The target is a gluconate 2-dehydrogenase subunit 3 family protein from a Deltaproteobacteria bacterium.

Target sequence: MKIDRVLPSQRRVLAAVVDLLLPPSPELEAQTRRRVAEDATRFVVVEVESMPKFLRMPYLLAIVAFQWSAMARYARPFSRLASEQRQAYLSLWSHSRVGPLRDFVKLIRSCALLAYFDHPEVRAVLERGRAAHLAAHEERLRMVAE

Starting minibinder: MKKYFNRIIGMIERLADIFQMIKEIAEDSGDEELKKLLDELEDAIEFLVDLAVKLADFVGNPDSIEKLKEFIKDIFKDD

Folding the sequences together gives this model.
Amino acid sequence: MKIDRVLPSQRRVLAAVVDLLLPPSPELEAQTRRRVAEDATRFVVVEVESMPKFLRMPYLLAIVAFQWSAMARYARPFSRLASEQRQAYLSLWSHSRVGPLRDFVKLIRSCALLAYFDHPEVRAVLERGRAAHLAAHEERLRMVAE
Amino acid sequence: MKKYFNRIIGMIERLADIFQMIKEIAEDSGDEELKKLLDELEDAIEFLVDLAVKLADFVGNPDSIEKLKEFIKDIFKDD
Repeated sequence: MKIDRVLPSQRRVLAAVVDLLLPPSPELEAQTRRRVAEDATRFVVVEVESMPKFLRMPYLLAIVAFQWSAMARYARPFSRLASEQRQAYLSLWSHSRVGPLRDFVKLIRSCALLAYFDHPEVRAVLERGRAAHLAAHEERLRMVAE
Repeated sequence: MKKYFNRIIGMIERLADIFQMIKEIAEDSGDEELKKLLDELEDAIEFLVDLAVKLADFVGNPDSIEKLKEFIKDIFKDD
């Protein structure tokens, strides 16, 4: 049971990846962005733990492999890298010729983006933008009618 | 397996709604960041659709696949 759950060290790796993958959020305060990132990481953990065993176990191993294989390139595990090195290393996996390496990143990205845009703080920003769009459209219709 | 398949379908639907909302906002601006975000959302949706197709083959549910493919075509259809 415990072996097929995300361990605290694996969660830290996922959190670091999520932080790299979330959109820039200049309209969010730093504290709010941290909460959104934490909630997105929690969602990613839930999604990994929701996988059937034949997908989950390899994925849990891939998290460990991602963390420690960074040693070969940077002499430090991924979670101990500086931000630029983390970005570069994640990019190597994202653009790898090996499909499973790309899929490792794609799953996290898909889950993180969903959690980000479903977050109430982010939805509020989106709804304001949508309302501005609708108001601009109605004004254009009014001008054409004249 | 069926539970997980349904979770993936739900995620696809939610991401598709988000994609359409951001697309509407992007029509009012030439914001390059929004355009990049739409590309990322499209990639995410395509990945999840590919995953759903593989899971459906494993569980033998072809009707769900065809409905999903039509749904995705409608979402990405542009003039």

Every structure and every effect on binding described here comes from computation, not experiment.

## Trial 1

Problem: The starting design is the first incumbent, the one to beat. How does it fare with R14->M and I25->R in helix 1 and E40->D in helix 2?

Solution: It ranks worse. M14 loses the salt bridge to target D118, R25 leaves target R130 for H133, and D40 settles against target R109. Binder D28 also loses its salt bridge to target R140. No single substitution can be blamed.

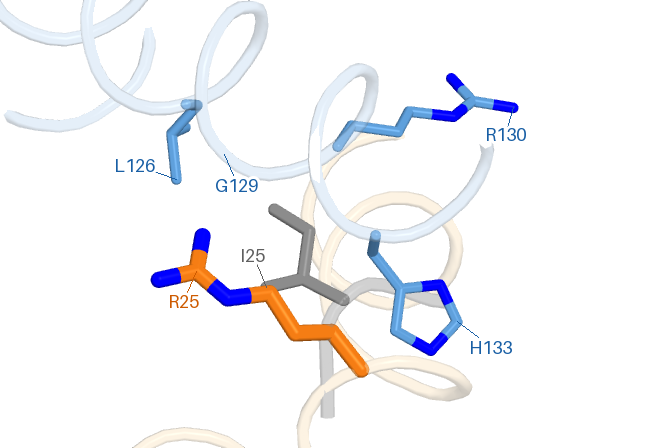
I25->R beside target G129, R130 and H133, with the old side chain gray, the new one orange and target residues blue. These views use one predicted model apiece and draw its polar contacts as dashes; the text follows the consensus of the predictions, so the two can differ.

## Trial 2

Problem: What follows from M21->N and E24->Y in helix 1, with F47->H in helix 2?

Solution: A weaker binder is expected. N21 trades packing against target L126 and R130 for a hydrogen bond to R130, while Y24 gives up the salt bridge to that arginine. The smaller, more polar H47 keeps target K106 and L107 but loses D103.

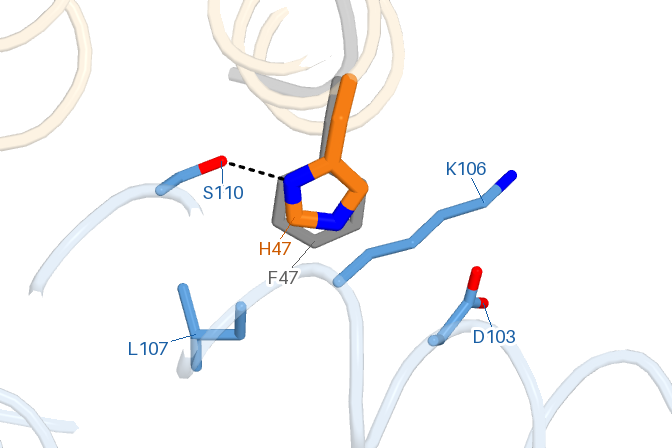
F47->H near target D103, K106 and L107.

## Trial 3

Problem: How do the hydrophobic exchanges L15->I, I18->W and F47->V compare?

Solution: They rank far worse. On helix 1, I15 adds target F117 and W18 adds target L126, but V47 trades target D103 and L107 for S110. The binder shifts, and its M1 leaves target P52 and F54. Redistributing bulk may spoil the fit.

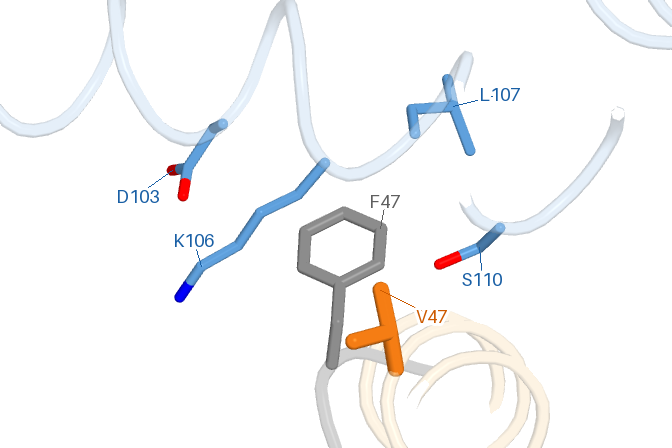
F47->V with target D103, K106, L107 and S110.

## Trial 4

Problem: Do R14->Y, E40->F and A44->T help or hurt?

Solution: The design ranks worse. Y14 replaces the salt bridge to target D118 with hydrogen bonds to D118 and the F117 backbone. On helix 2, T44 hydrogen-bonds to target R109, which F40 only grazes. T44 also meets target L113 as binder L41 loses it. These trades do not clearly explain the decline.

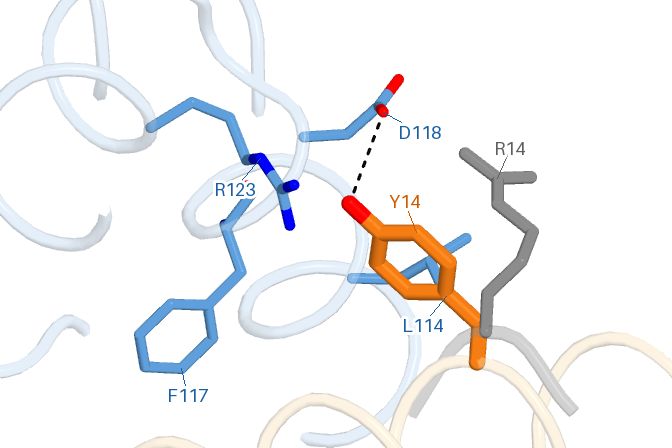
R14->Y beside target L114, F117 and D118.

## Trial 5

Problem: What happens with N6->F, M21->Y and D28->E, all in helix 1?

Solution: This is expected to be a stronger binder, and all three substitutions carry forward. Y21 leaves target L126 and R130 to lie against E127 and hydrogen-bond with it. The longer E28 forms its salt bridge with target R130 instead of R140, and F6 makes no lasting contact. The new polar pairings plausibly help, though neither is tested alone.

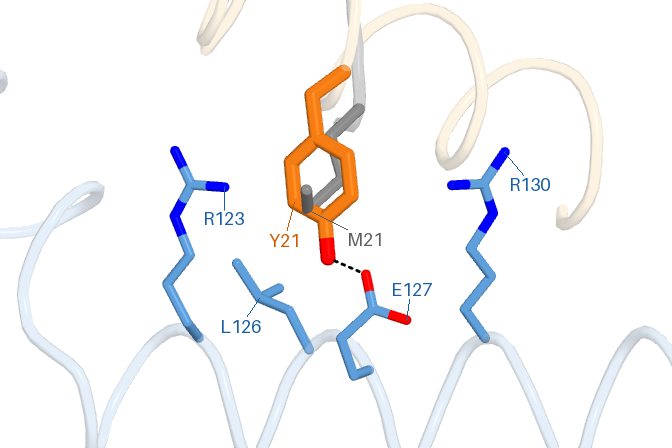
M21->Y among target R123, L126, E127 and R130.

## Trial 6

Problem: Where do S29->T in helix 1 and E33->Q and L37->D in helix 2 leave the design?

Solution: It ranks better and becomes the incumbent. T29 stays against target H133, Q33 reaches target P24, and D37 keeps leucine's neighbors, target P23 and F117. Elsewhere, binder I18 gains target D118, binder L34 gains target L126, and binder E40 pairs with target R109. The benefit may come from subtly reseating the helices.

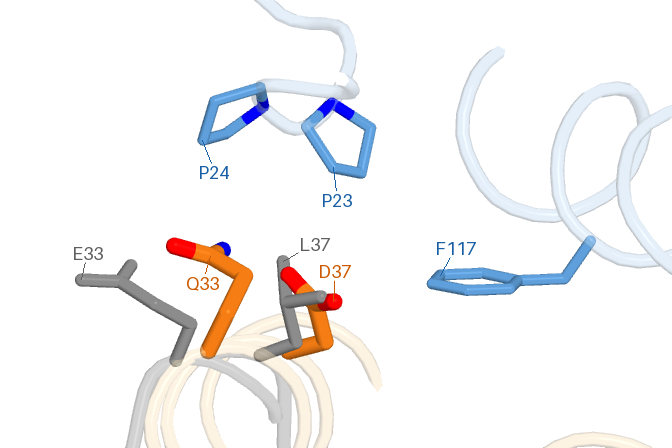
L37->D and E33->Q near target P23, P24 and F117.

## Trial 7

Problem: What is the effect of I12->V in helix 1 with V53->K and F58->M in helix 2?

Solution: The ranking is about the same, so the incumbent stays. Binder positions 12 and 53 have no persistent target partner before or after. M58 rests against target F54 as phenylalanine does, suggesting that a flexible hydrophobic chain can substitute for the ring.

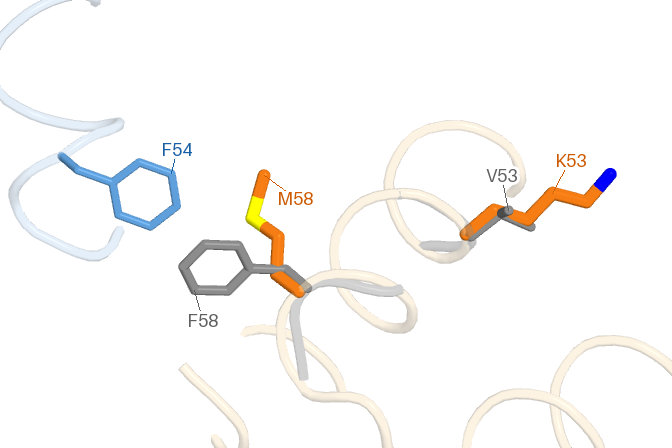
F58->M and V53->K, with target F54.

## Trial 8

Problem: How does the binder respond to Y4->F, R14->L and E40->D?

Solution: It ranks about level and is not adopted. F4, early in helix 1, keeps target S50, M51, P52 and L55, so the hydroxyl seems dispensable. L14 retains target L114. The salt bridges from binder positions 14 and 40 to target D118 and R109 both vanish, suggesting neither is essential.

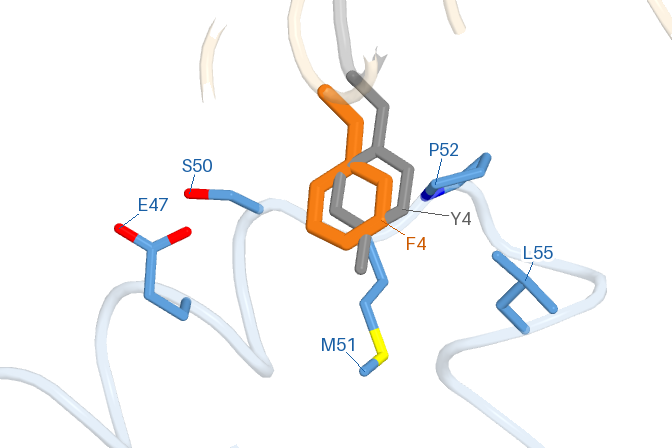
Y4->F against target S50, M51, P52 and L55.

## Trial 9

Problem: What comes of K2->R and I8->V in helix 1, plus D39->E in helix 2?

Solution: Predicted binding hardly changes, and the incumbent remains. Each substitution preserves its side chain's chemistry, and none of these positions consistently touches the target, which probably explains the result.

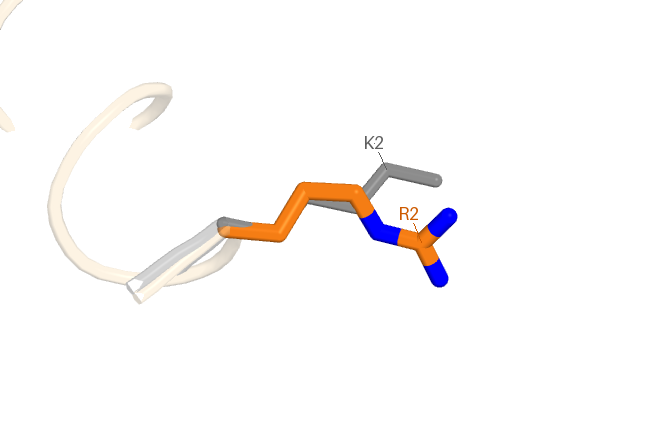
K2->R, with no target residue near enough to draw.

## Trial 10

Problem: Where does a design with E24->K, E40->Q and L41->Q rank?

Solution: It ranks far worse. K24 puts a positive charge beside target R130, turning a salt bridge into likely repulsion, and binder I25 loses that arginine too. Q40 gives up the bridge to target R109, while Q41 sets a polar amide against target F117. Charge reversal is a plausible cause, though not isolated.

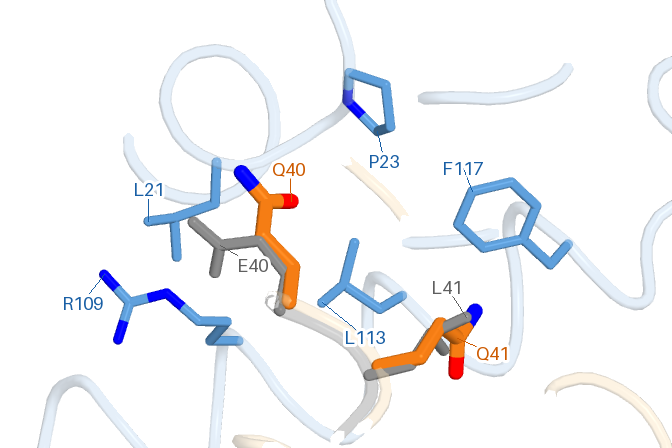
L41->Q and E40->Q near target R109, L113 and F117.

## Trial 11

Problem: What do I9->V, I22->V and E40->L do together?

Solution: They leave the ranking essentially unchanged and are not kept. On helix 1, position 9 has no stable target contact, and the shorter V22 still reaches target F117. L40 merely brushes target L113, again suggesting that the bridge to target R109 contributes little.

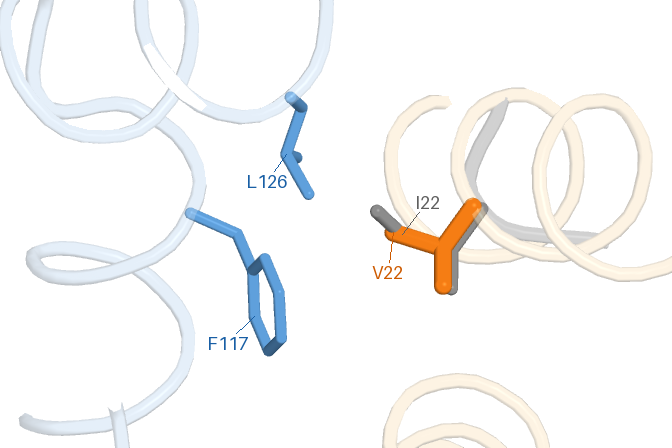
I22->V beside target F117 and L126.

## Trial 12

Problem: Is a stronger or weaker binder expected from E24->R, I25->F and L41->M?

Solution: A weaker one is expected. F25 spreads across target L126, E127 and R130, and M41 keeps target F117, although binder L34 loses target L126. R24, like lysine earlier, brings a positive charge near target R130, supporting the inference that this site prefers an acid.

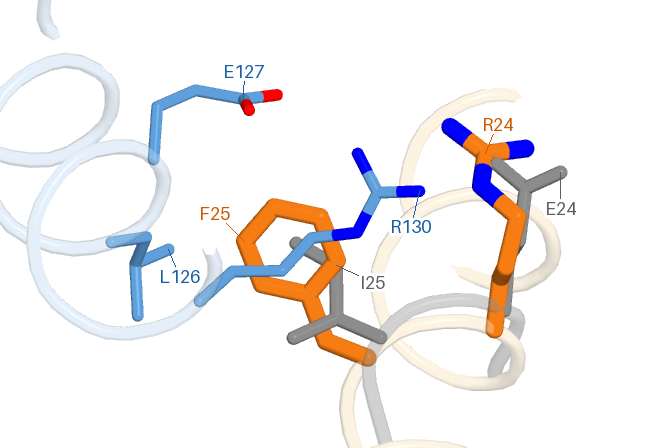
I25->F and E24->R with target L126, E127 and R130.

## Trial 13

Problem: How do E28->Y in helix 1 and D37->K and L55->F in helix 2 fare?

Solution: The combination ranks far worse. Y28 lies against target H133 and L134, K37 keeps target P23 and F117, and binder F55 nestles against target P52, F54 and L55. However, target R130 loses its salt bridges to both binder positions 24 and 28. That loss, or the charge reversal at 37, may outweigh the added packing.

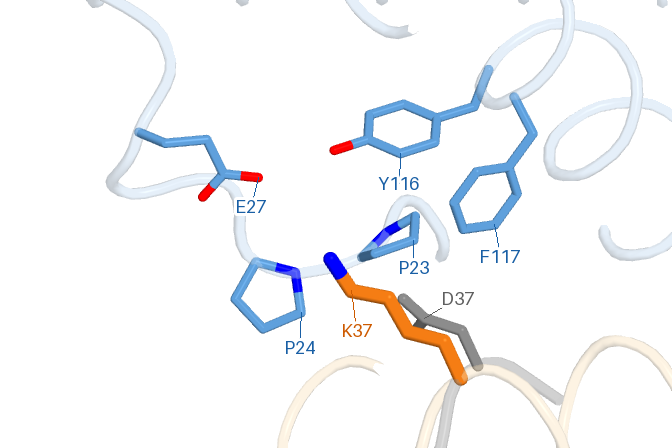
D37->K near target P23, P24, E27 and F117.

## Trial 14

Problem: What if I22->V and E40->L are joined by A26->Y in helix 1?

Solution: The design ranks about even with the incumbent, which stays. V22 holds target F117, and L40 exchanges the bridge to target R109 for hydrophobic contact with L113. Despite its size, Y26 finds no regular target partner.

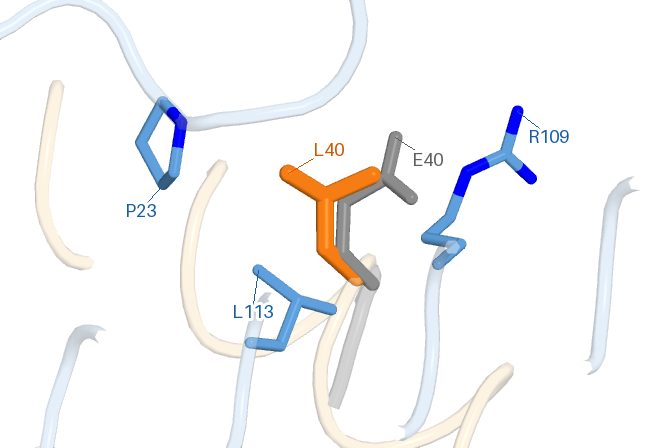
E40->L beside target P23, R109 and L113.

## Trial 15

Problem: What results from E40->Q, L48->F and F58->L, all in helix 2?

Solution: Similar binding is expected, and nothing carries forward. F48 adds target L107 to its contact with S110, L58 keeps target F54, and Q40 loses the bridge to target R109. The larger ring at 48 appears tolerated, without evident benefit in this combination.

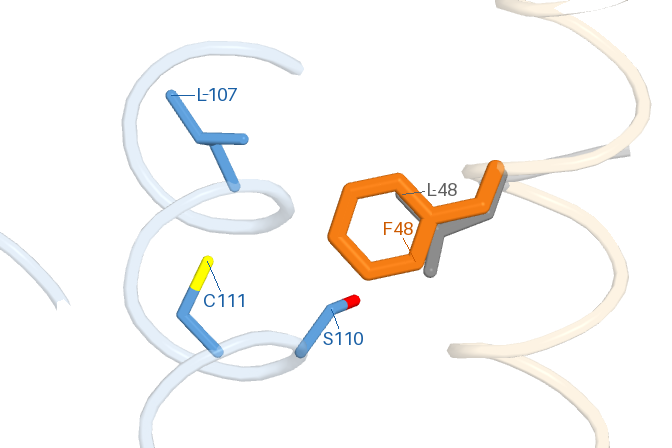
L48->F near target L107, S110 and C111.

## Trial 16

Problem: How does helix 1 take I18->F, I25->D and T29->L?

Solution: The design ranks worse. D25 gains a salt bridge to target R130 and L29 keeps target H133, but F18 abandons target L114, F117 and D118 for R123, L126 and E127. The binder moves, shedding some contacts at its M1 and Y4. Tryptophan at 18 also accompanies a shift, so large rings may fit poorly there.

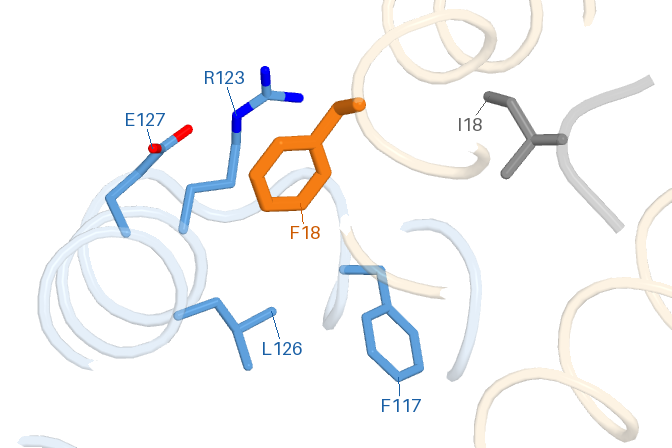
I18->F with target F117, R123, L126 and E127, the old binder overlaid on the new pose.

## What the predictions favor

The best design comes from trial 6 and carries N6->F, M21->Y, D28->E, S29->T, E33->Q and L37->D. It ranks better than the start, and its interface is predicted with confidence.

Final sequence: MKKYFFRIIGMIERLADIFQYIKEIAEETGDEQLKKDLDELEDAIEFLVDLAVKLADFVGNPDSIEKLKEFIKDIFKDD

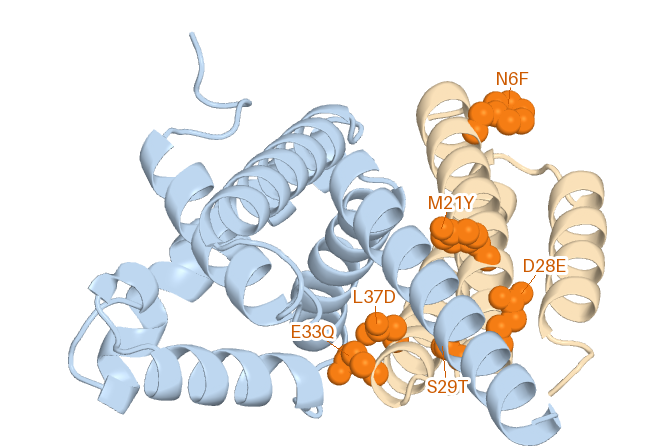
The final complex, with the target pale blue, the binder pale orange and side chains that differ from the start as orange spheres.

The predictions favor hydrophobic packing along both binder helices: M1 and Y4 around target P52; M11, L15, I18, I22 and L41 over target L114 and F117; and F47 against target K106 and L107. Polar pairings complete the interface, with binder R7 at target E47, binder Y21 at target E127 and, apparently most important, acids at binder positions 24 and 28 beside target R130.

Binder position 40 accepts varied side chains, and positions 4, 14, 22, 48 and 58 each tolerate a hydrophobic replacement. Because substitutions come in groups, individual preferences remain inferences, but the predictions argue against positive charge at 24 or 37, losing the acid at 28, large rings at 18, a polar residue at 41 and smaller side chains at 47.